# Side-chain swaps in an antibody against ribosomal protein bS16

The target was small ribosomal subunit protein bS16, from an unclassified member of candidate division Zixibacteria.

Target sequence: MSVKLRLHRMGSKRRPFYRIVATDSRNRRDGRFIEVVGQYHPISKPPVFDVNQERVFYWLKTGSQPSQTVSSLLKQTGVWNKWLKLKKGESVSEMEVKKEVRQTSRKKSKKKQAKPEQATEAKA

Starting antibody Fv, with each chain numbered sequentially: VH: QVQLVQSGAEVKKPGASVKVSCKAFGYTFRFYFIHWVRQAPGQGLEWVGWIDAYNGETRYAQKFQGRVTMTRDTSISTAYMELSRLRSDDTAVYYCARENDQGEDALASWGQGTMVTVSS VL: DIQMTQSPSSVSASVGDRVTIACQASQYIDDFLNWYQQRPGKAPQLLIYKASSLESGVPSRFSGSGSGTDFTLTINSLQPEDFATYYCQQGYDSIFTFGGGTKLEIK

The two are predicted to dock like this:
């Protein structure tokens, strides 16, 4: 059994954002989450990625695989570098991380463009 | 493992205010909404409002606009609900509840409830 | 606000019976409908979320169905612990409302 760290879209609100979730890899994407370890707000200015480092490091120690996107965000914030030093047994107590990340391209909405505005009666 | 522990029962006179606390355990507090729901004796459930623990944004049922204030202190993983200008029909058990992990606005974990009695 | 109408307000049934509880929204809420069980003197407990998804730890004799405005909670083969009050709740568009409740009593 392995655990994945991935994004889960919060889609019922006017201001979409993501949770970073730990989930059992044997479960389908829509299965029960083990826990929420962070939030990602790609449309804030600036965009923000915020995780509970202790919980992320716990899952990484157990061999959990972050998705490509989560891995990128962990790297951008410095959390990944902190993990690499921690894994080597080095002190990380003085290491700071940031929450700001790069703005994503608007092209990332192509999946939703297929027919996400099907009933755009919600309008905004 | 998720646990919400609420402050103790309160007895208040009409016109006073009450502030109920809800301390969270077993999860990362700032990543979830906290809802408040009340239940008058012998009556059904009534939603009071929610607070986004991350940024402090709130939404209240229209009935409570102007009388309720929801806050939180992320440093101690605690949410608060303050209800002012109390009336006898505010007598109820007040619950805090956390949304579920899927974020479908379902209330998966509930506090034990806080009885607020308003009497002259 | 979206009004939630539950029916019946109470029902008497025996252990082993099948019970169906209805919930109707005053306007379209897609599948943003949740069901709760409340035993006397206890906080409510989530049974069903998103109209039909079973919460972890809830027995499979509970099921939910519906979308749009008309929703149903079904309890197959009632057990003694199922005698409680049941509430539906909508979570559409950030404003939340509960139905009036259905008290399930032992016959």
């Amino acid at each position: 059994m392995s655990v994945k760290l991935r994004l889960h879209r919060m889609g019922s609100k006017r201001r979409p954002f993501y949770r970073i979730v730990a989930t059992d890899s044997r479960n389908r994407r829509d299965g029960r989450f083990i826990e929420v370890v962070g939030q990602y707000h790609p449309i804030s200015k600036p965009p923000v990625f915020d995780v509970n480092q202790e919980r992320v490091f716990y899952w990484l120690k157990t061999g959990s695989q972050p998705s490509q996107t989560v891995s990128s965000l962990l790297k951008q914030t410095g959390v990944w570098n902190k993990w690499l030093k921690l894994k080597k047994g080095e002190s990380v107590s003085e290491m700071e991380v940031k929450k700001e990340v790069r703005q994503t391209s608007r092209k990332k909405s192509k999946k939703k463009q297929a027919k996400p505005e099907q009933a755009t009666e919600a309008k905004a | 493992q998720v646990q919400l522990v609420q402050s103790g029962a309160e007895v208040k006179k009409p016109g006073a205010s009450v502030k109920v606390s809800c301390k969270a355990f077993g999860y990362t507090f700032r990543f979830y909404f906290i809802h408040w729901v009340r239940q008058a004796p012998g009556q059904g459930l009534e939603w009071v409002g929610w607070i986004d623990a991350y940024n402090g944004e709130t939404r209240y049922a229209q009935k409570f606009q102007g009388r309720v204030t929801m806050t939180r202190d992320t440093s101690i993983s605690t949410a608060y609900m303050e209800l002012s200008r109390l009336r006898s029909d505010d007598t109820a058990v007040y619950y805090c509840a956390r949304e579920n992990d899927q974020g479908e606005d379902a209330l998966a974990s509930w506090g034990q409830g806080t009885m607020v009695t308003v009497s002259s | 606000d979206i009004q939630m109408t539950q029916s019946p307000s109470s029902v008497s049934a025996s252990v082993g019976d099948r019970v169906t509880i209805a919930c109707q929204a005053s306007q379209y809420i897609d599948d943003f409908l949740n069901w709760y069980q409340q035993r006397p003197g206890k906080a409510p407990q989530l049974l069903i979320y998103k109209a039909s998804s079973l919460e972890s730890g809830v027995p499979s004799r509970f099921s939910g169905s519906g979308s749009g405005t008309d929703f149903t909670l079904t309890i197959n083969s009632l057990q003694p612990e199922d005698f409680a009050t049941y509430y539906c709740q909508q979570g559409y568009d950030s404003i939340f409302t509960f139905g009036g409740g259905t008290k399930l009593e032992i016959k």

The structures and binding effects described here, however plausible, were computed rather than measured.

## 1. Heavy-chain Phe31Leu

The first variant carried heavy-chain Phe31Leu, and it was a far poorer predicted binder than the starting design. The phenylalanine had rested against target Val37, Gly38, Gln39, Asp50 and Val51, with its backbone hydrogen-bonded to Gln39. With leucine, the antibody could not be placed reliably on the target. Leucine is hydrophobic too, so this strand surface probably needed something more particular, such as a broad, flat ring.

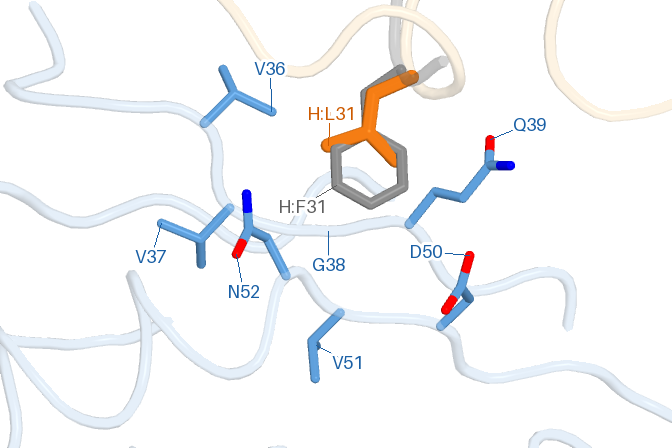
Heavy-chain Phe31Leu beside target Val36 to Gln39 and Asp50 to Asn52, with the old side chain gray, the new one orange and target residues blue. In every panel, a dashed line is a polar contact in that particular model; the text counts only contacts that most of the models share.

## 2. Heavy-chain Phe31Tyr

What about heavy-chain Phe31Tyr? It came out far behind the starting design in the prediction, again without a trustworthy bound structure. Notice that the ring was still there, and the only addition was a hydroxyl. Perhaps the site around target Gly38 and Val51 had no room for that group, or no partner to make up for burying it.

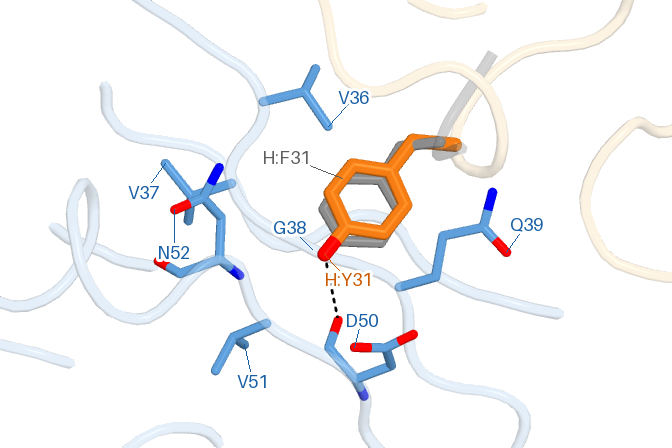
Heavy-chain Phe31Tyr with target Val36 to Gln39 and Asp50 to Asn52.

## 3. Heavy-chain Glu99Tyr

Over in CDR-H3, heavy-chain Glu99Tyr was strongly disfavored by the calculation. The glutamate had formed a salt bridge with target Arg19, whereas the tyrosine variant gave no dependable binding arrangement. Lost charge, added bulk or both could have been responsible. The starting design remained the current lead.

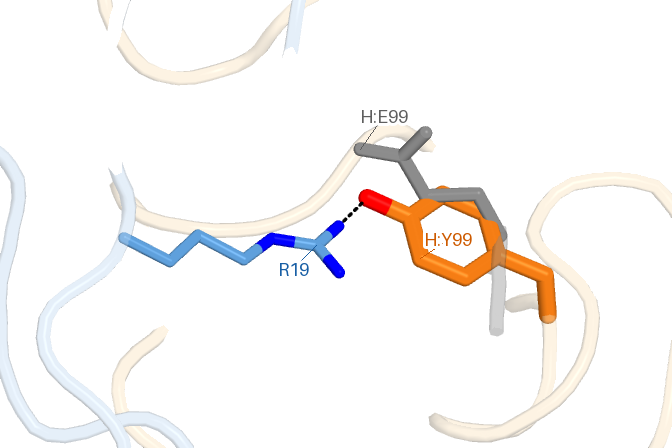
Heavy-chain Glu99Tyr next to target Arg19.

## 4. Heavy-chain Gly103Ser

Further along that loop, heavy-chain Gly103Ser gave a better predicted binder and became the current lead. Glycine had only grazed target Met10 and Arg19, and serine did the same. Elsewhere, the backbone hydrogen bond from heavy-chain Phe31 to target Gln39 disappeared, so the contacts did not explain the gain. Serine allows fewer backbone conformations than glycine and might have steadied the loop.

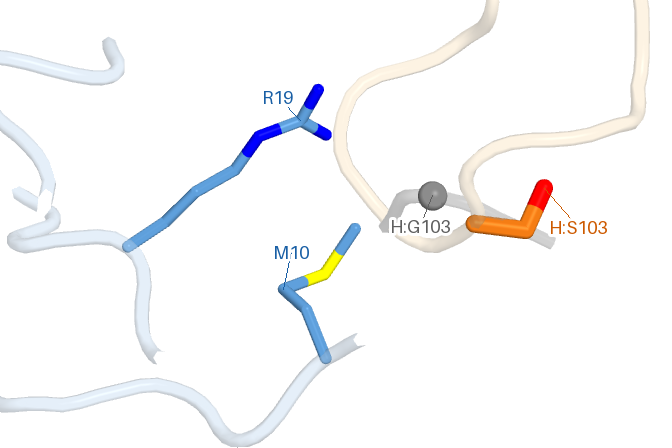
Heavy-chain Gly103Ser with target Met10 and Arg19.

## 5. Light-chain Asp30Thr

With light-chain Asp30Thr, in CDR-L1, the antibody was predicted to bind more weakly, and the swap was dropped. Neither residue made a lasting contact with the target. The antibody did shift, however: heavy-chain Tyr54 came away from target Gln39, while heavy-chain Phe31 regained its backbone bond to that residue. The effect was presumably indirect.

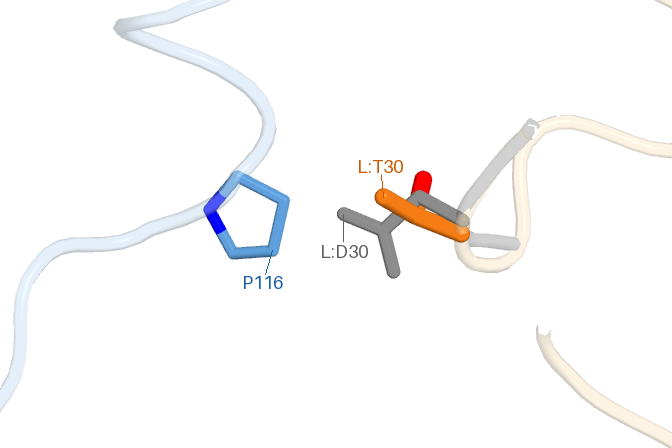
Light-chain Asp30Thr with target Pro116, the old binder superimposed on the new pose.

## 6. Heavy-chain Glu104Gln

Back in CDR-H3, heavy-chain Glu104Gln was predicted to be harmless but no improvement, so the current lead kept its glutamate. That residue had brushed target Met10, Gly11 and Phe17, and glutamine settled against Phe17. The two side chains have nearly the same length and shape, which suggested that the negative charge itself mattered little in this setting.

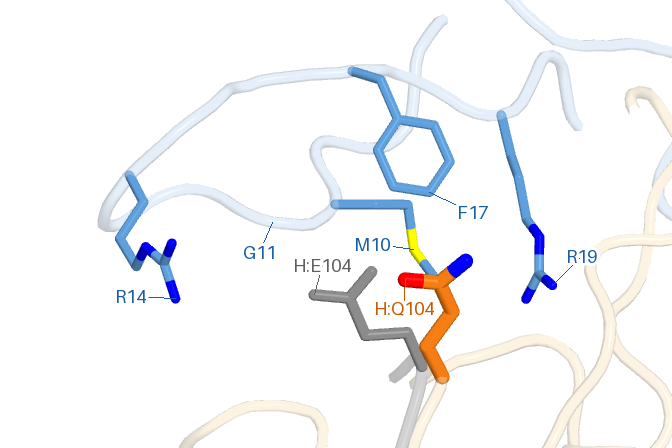
Heavy-chain Glu104Gln among target Met10, Gly11, Arg14, Phe17 and Arg19.

## 7. Heavy-chain Tyr54His and light-chain Phe32Lys

Heavy-chain Tyr54His arrived together with light-chain Phe32Lys, and the pair came out ahead in the prediction. Both swaps joined heavy-chain Ser103 in the current lead.

In CDR-H2, the tyrosine had leaned on target Gln39 and Asp50 and hydrogen-bonded to Asp50. Histidine, a smaller ring that can also donate to a carboxylate, kept the bond without that packing. The backbone bond between heavy-chain Phe31 and target Gln39 returned as well. Light-chain position 32, in CDR-L1, had no persistent target contact before or after. It would be tempting to credit the histidine, but no variant separated the two swaps.

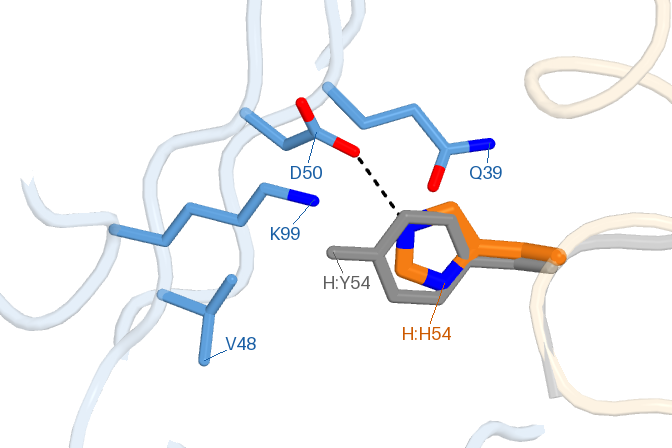
Heavy-chain Tyr54His with target Gln39, Val48, Asp50 and Lys99.

## 8. Heavy-chain Asp101Met

Heavy-chain Asp101Met, in CDR-H3, finished about level with the current lead in the prediction and was not kept. The aspartate had lain against target Phe33 and Val36, with its backbone bonded to target Arg19. Methionine lay along target Phe33, Ile34 and Glu35 instead, and the antibody moved.

Heavy-chain Thr28 now packed against target Asn52, while heavy-chain Phe31 reached target Val36 and made a backbone bond to target Arg19. In exchange, heavy-chain Tyr32 and Asn100 lost their contacts with that arginine, and heavy-chain Gln102 lost its backbone bond to target His8. The gains and losses seemed to cancel.

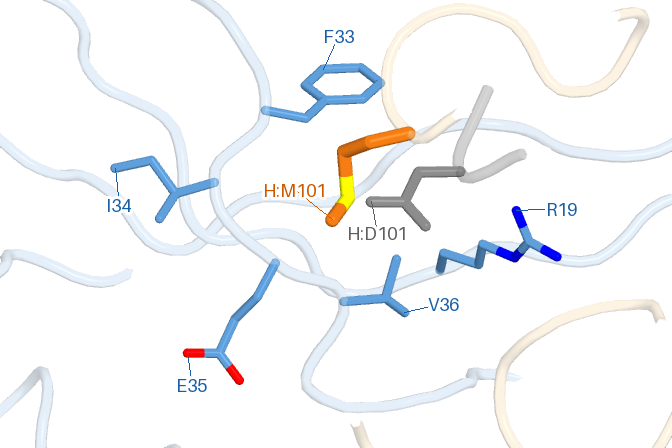
Heavy-chain Asp101Met with target Arg19 and Phe33 to Val36.

## 9. Heavy-chain Glu99Asp

The variant with heavy-chain Glu99Asp was predicted to bind more tightly, and it became the current lead. Aspartate preserved the salt bridge to target Arg19 on a side chain shorter by one methylene.

The differences appeared around it. Heavy-chain Phe31 gained a backbone bond to target Arg19 and contact with target Val36, and heavy-chain Phe33 met target Phe17. Hydrogen bonds were lost between the heavy-chain Ser103 backbone and target Arg19, and between light-chain Ser56 and target Arg32. Taken with the tyrosine result, this suggested that the position suited an acid, and that a shorter one let CDR-H1 sit closer.

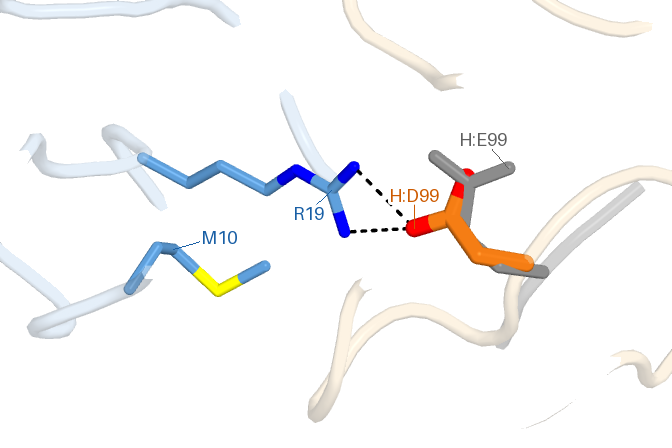
Heavy-chain Glu99Asp beside target Met10 and Arg19.

## 10. Heavy-chain Arg59Ser and Glu104Pro

The combination of heavy-chain Arg59Ser and Glu104Pro was disfavored by the calculation, and neither was carried forward. The CDR-H2 arginine had sat near another positive charge, target Arg15, and serine removed that possible repulsion without establishing a contact of its own. In the current lead, heavy-chain Glu104 had by now come to rest on target Gly11 and hydrogen-bond to its backbone. Proline gave that up for contact with target Met10. This variant alone could not divide the blame.

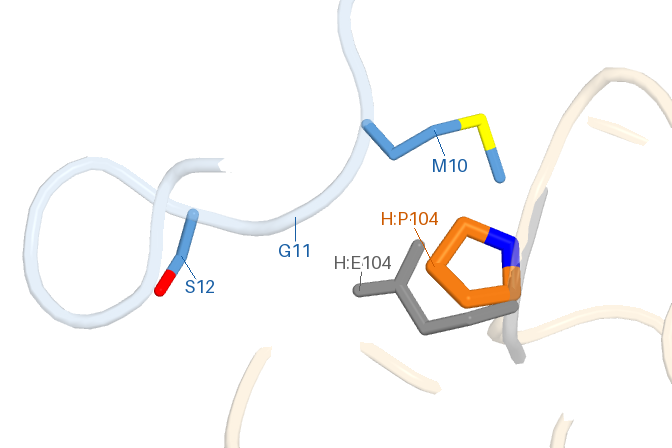
Heavy-chain Glu104Pro, from the paired swap, with target Met10, Gly11 and Ser12.

## 11. Heavy-chain Arg30Leu

In CDR-H1, heavy-chain Arg30Leu was predicted to be harmful and was set aside. The arginine had packed against target Asp50, formed a salt bridge with it and hydrogen-bonded to the backbone of target Val51. Leucine merely skimmed target Gln39 and Asp50. Although the arginine had also been close to the positive charge of target Lys99, its polar contacts apparently outweighed that cost.

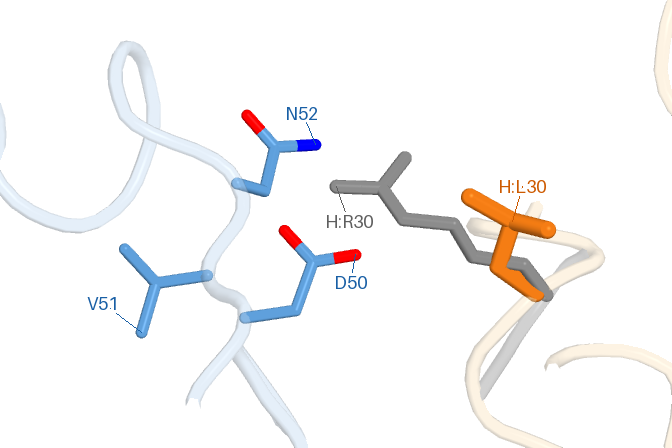
Heavy-chain Arg30Leu beside target Asp50, Val51 and Asn52.

## 12. Heavy-chain Glu104Pro

On its own, heavy-chain Glu104Pro came out behind in the prediction, leaving the current lead in place. Again the hydrogen bond and packing at target Gly11 gave way to contact with target Met10. Proline's side chain cannot form that bond, and its ring constrains the loop, so either feature might have mattered. Proline was thus enough to produce a setback, while the effect of heavy-chain Arg59Ser alone remained unknown.

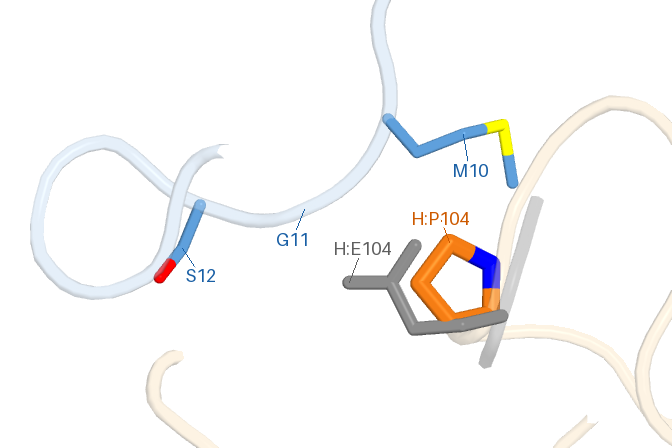
Heavy-chain Glu104Pro as a single swap, with target Met10, Gly11 and Ser12.

## 13. Heavy-chain Phe31Ile and Asn55Asp

Heavy-chain Phe31Ile with Asn55Asp made a poorer predicted binder, and both were discarded. Phenylalanine had covered target Val36 to Gln39 and Asp50 to Asn52. Isoleucine kept the backbone bond to target Arg19 but packed only against that residue and Gly38. Heavy-chain His54 left target Asp50 for target His41, and heavy-chain Arg30 gained a backbone bond to target Gln39.

In CDR-H2, position 55 made only glancing contact with target Arg15 either way. The missing ring was the likelier cause, given the earlier results at position 31, but it was not isolated here.

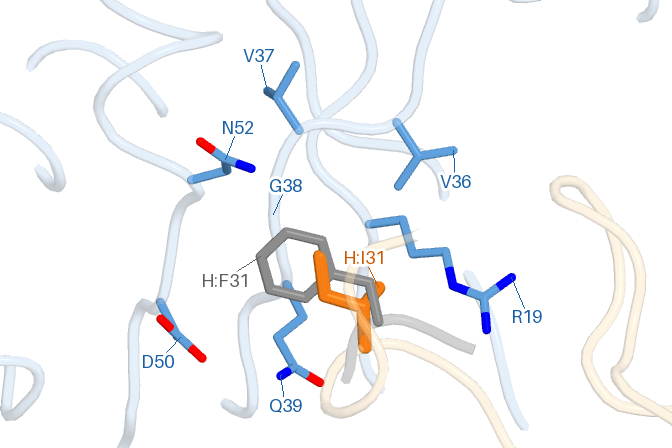
Heavy-chain Phe31Ile with target Arg19, Val36 to Gln39, Asp50 and Asn52.

## 14. Heavy-chain Tyr32Phe

Next door in CDR-H1, heavy-chain Tyr32Phe was neither favored nor disfavored by the calculation, so tyrosine stayed. Both rings rested on target Arg19 and Val36. Packing was lost between heavy-chain His54 and target Asp50, and between heavy-chain Glu104 and target Gly11, without an evident penalty. Here the ring appeared to do the work, and the hydroxyl seemed dispensable.

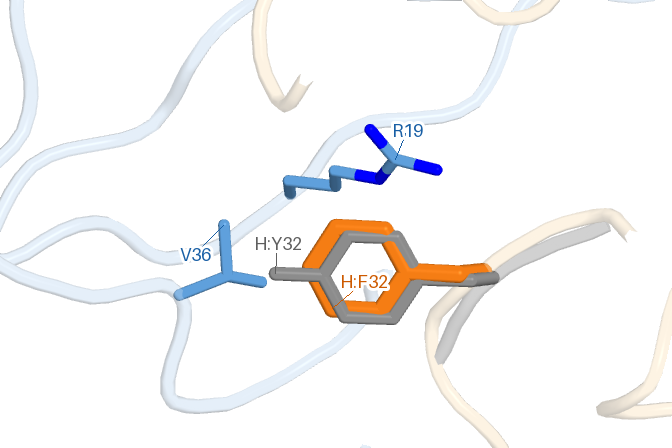
Heavy-chain Tyr32Phe next to target Arg19 and Val36.

## 15. Heavy-chain Asp101Leu and Glu104Asp

Two CDR-H3 swaps, heavy-chain Asp101Leu and Glu104Asp, were together predicted to be harmful and were not retained. Leucine stayed against target Phe33 and Val36 and added Glu35, but lacked the backbone bond to target Arg19. Aspartate at 104 touched target Met10 in place of bonding to Gly11, perhaps because it was too short. Between them, heavy-chain Gln102 traded its backbone bond to target His8 for contact with target Arg32 and a bond to the backbone of target Phe33. Either swap could have caused the decline.

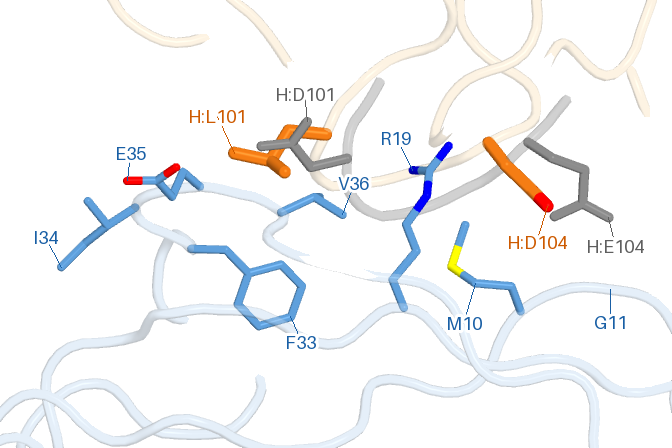
Heavy-chain Asp101Leu and Glu104Asp with target Met10, Gly11, Arg19 and Phe33 to Val36.

## 16. Heavy-chain Phe31Lys

With heavy-chain Phe31Lys, the antibody was predicted to bind far more weakly, and the current lead stood. Phenylalanine had spanned the target strands around Gly38 and Val51, with backbone bonds to target Arg19 and Gln39. Lysine yielded no credible placement at all. A flexible, charged chain was probably a poor substitute for a flat, nonpolar face.

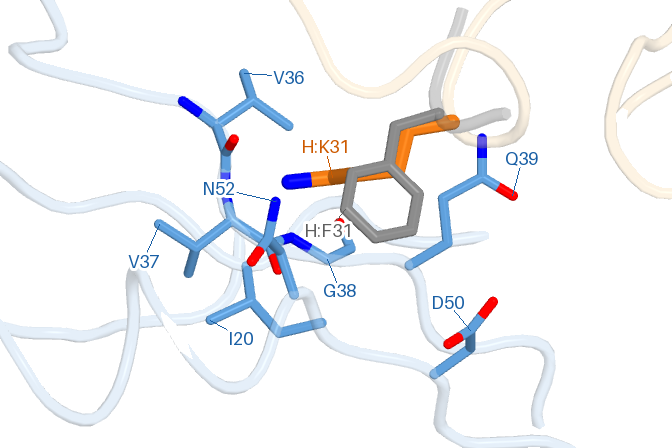
Heavy-chain Phe31Lys laid onto the earlier design's pose, with target Ile20, Val36 to Gln39, Asp50 and Asn52.

## The resulting design and what the target asked of it

The best of the series was variant 9, a far better predicted binder than the starting design, with a confidently modelled interface. It carried heavy-chain Tyr54His, Glu99Asp and Gly103Ser, together with light-chain Phe32Lys.

Final sequence: VH: QVQLVQSGAEVKKPGASVKVSCKAFGYTFRFYFIHWVRQAPGQGLEWVGWIDAHNGETRYAQKFQGRVTMTRDTSISTAYMELSRLRSDDTAVYYCARDNDQSEDALASWGQGTMVTVSS VL: DIQMTQSPSSVSASVGDRVTIACQASQYIDDKLNWYQQRPGKAPQLLIYKASSLESGVPSRFSGSGSGTDFTLTINSLQPEDFATYYCQQGYDSIFTFGGGTKLEIK

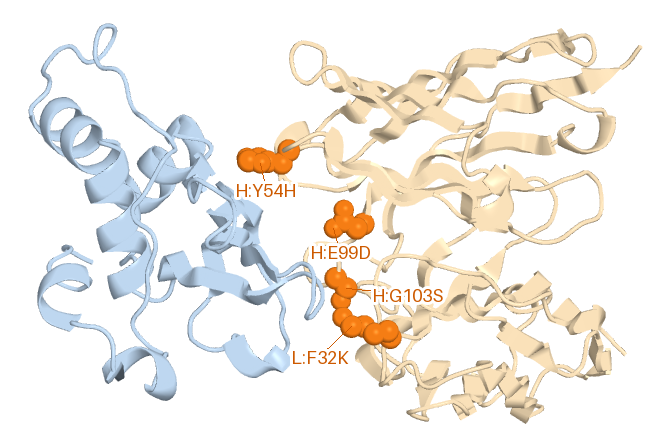
The whole final complex, with the target pale blue, the binder pale orange and the side chains that differ from the start as orange spheres.

So what did the predictions favor? Above all, they favored phenylalanine at heavy-chain 31, lying across the target's strands. Beside it, they preferred arginine to leucine at heavy-chain 30, facing target Asp50 and Val51. They accepted tyrosine or phenylalanine at heavy-chain 32, and a ring at heavy-chain 54 that could hydrogen-bond to target Asp50.

In heavy-chain CDR-H3, they favored a short acid at 99 opposite target Arg19, serine over glycine at 103, and apparently a long polar side chain at 104 near target Gly11. Positions 100 to 102 bonded through their backbones to target Arg19 and His8, although methionine at 101 was tolerated in a shifted arrangement. The final model also paired heavy-chain Asp52 and Glu57 with target Arg15, and light-chain Asp93 with target Arg14, but no variant tested those acids.

The choices to avoid, by these predictions, were replacing heavy-chain Phe31, even with tyrosine, putting a bulky neutral ring at heavy-chain 99, stripping the polar contacts from heavy-chain 30, and placing proline at heavy-chain 104. Even away from steady target contact, aspartate was favored over threonine at light-chain 30. Overall, the calculations favored a binder that laid aromatic rings on the strands of bS16 and met its charged residues with opposite charges of suitable reach.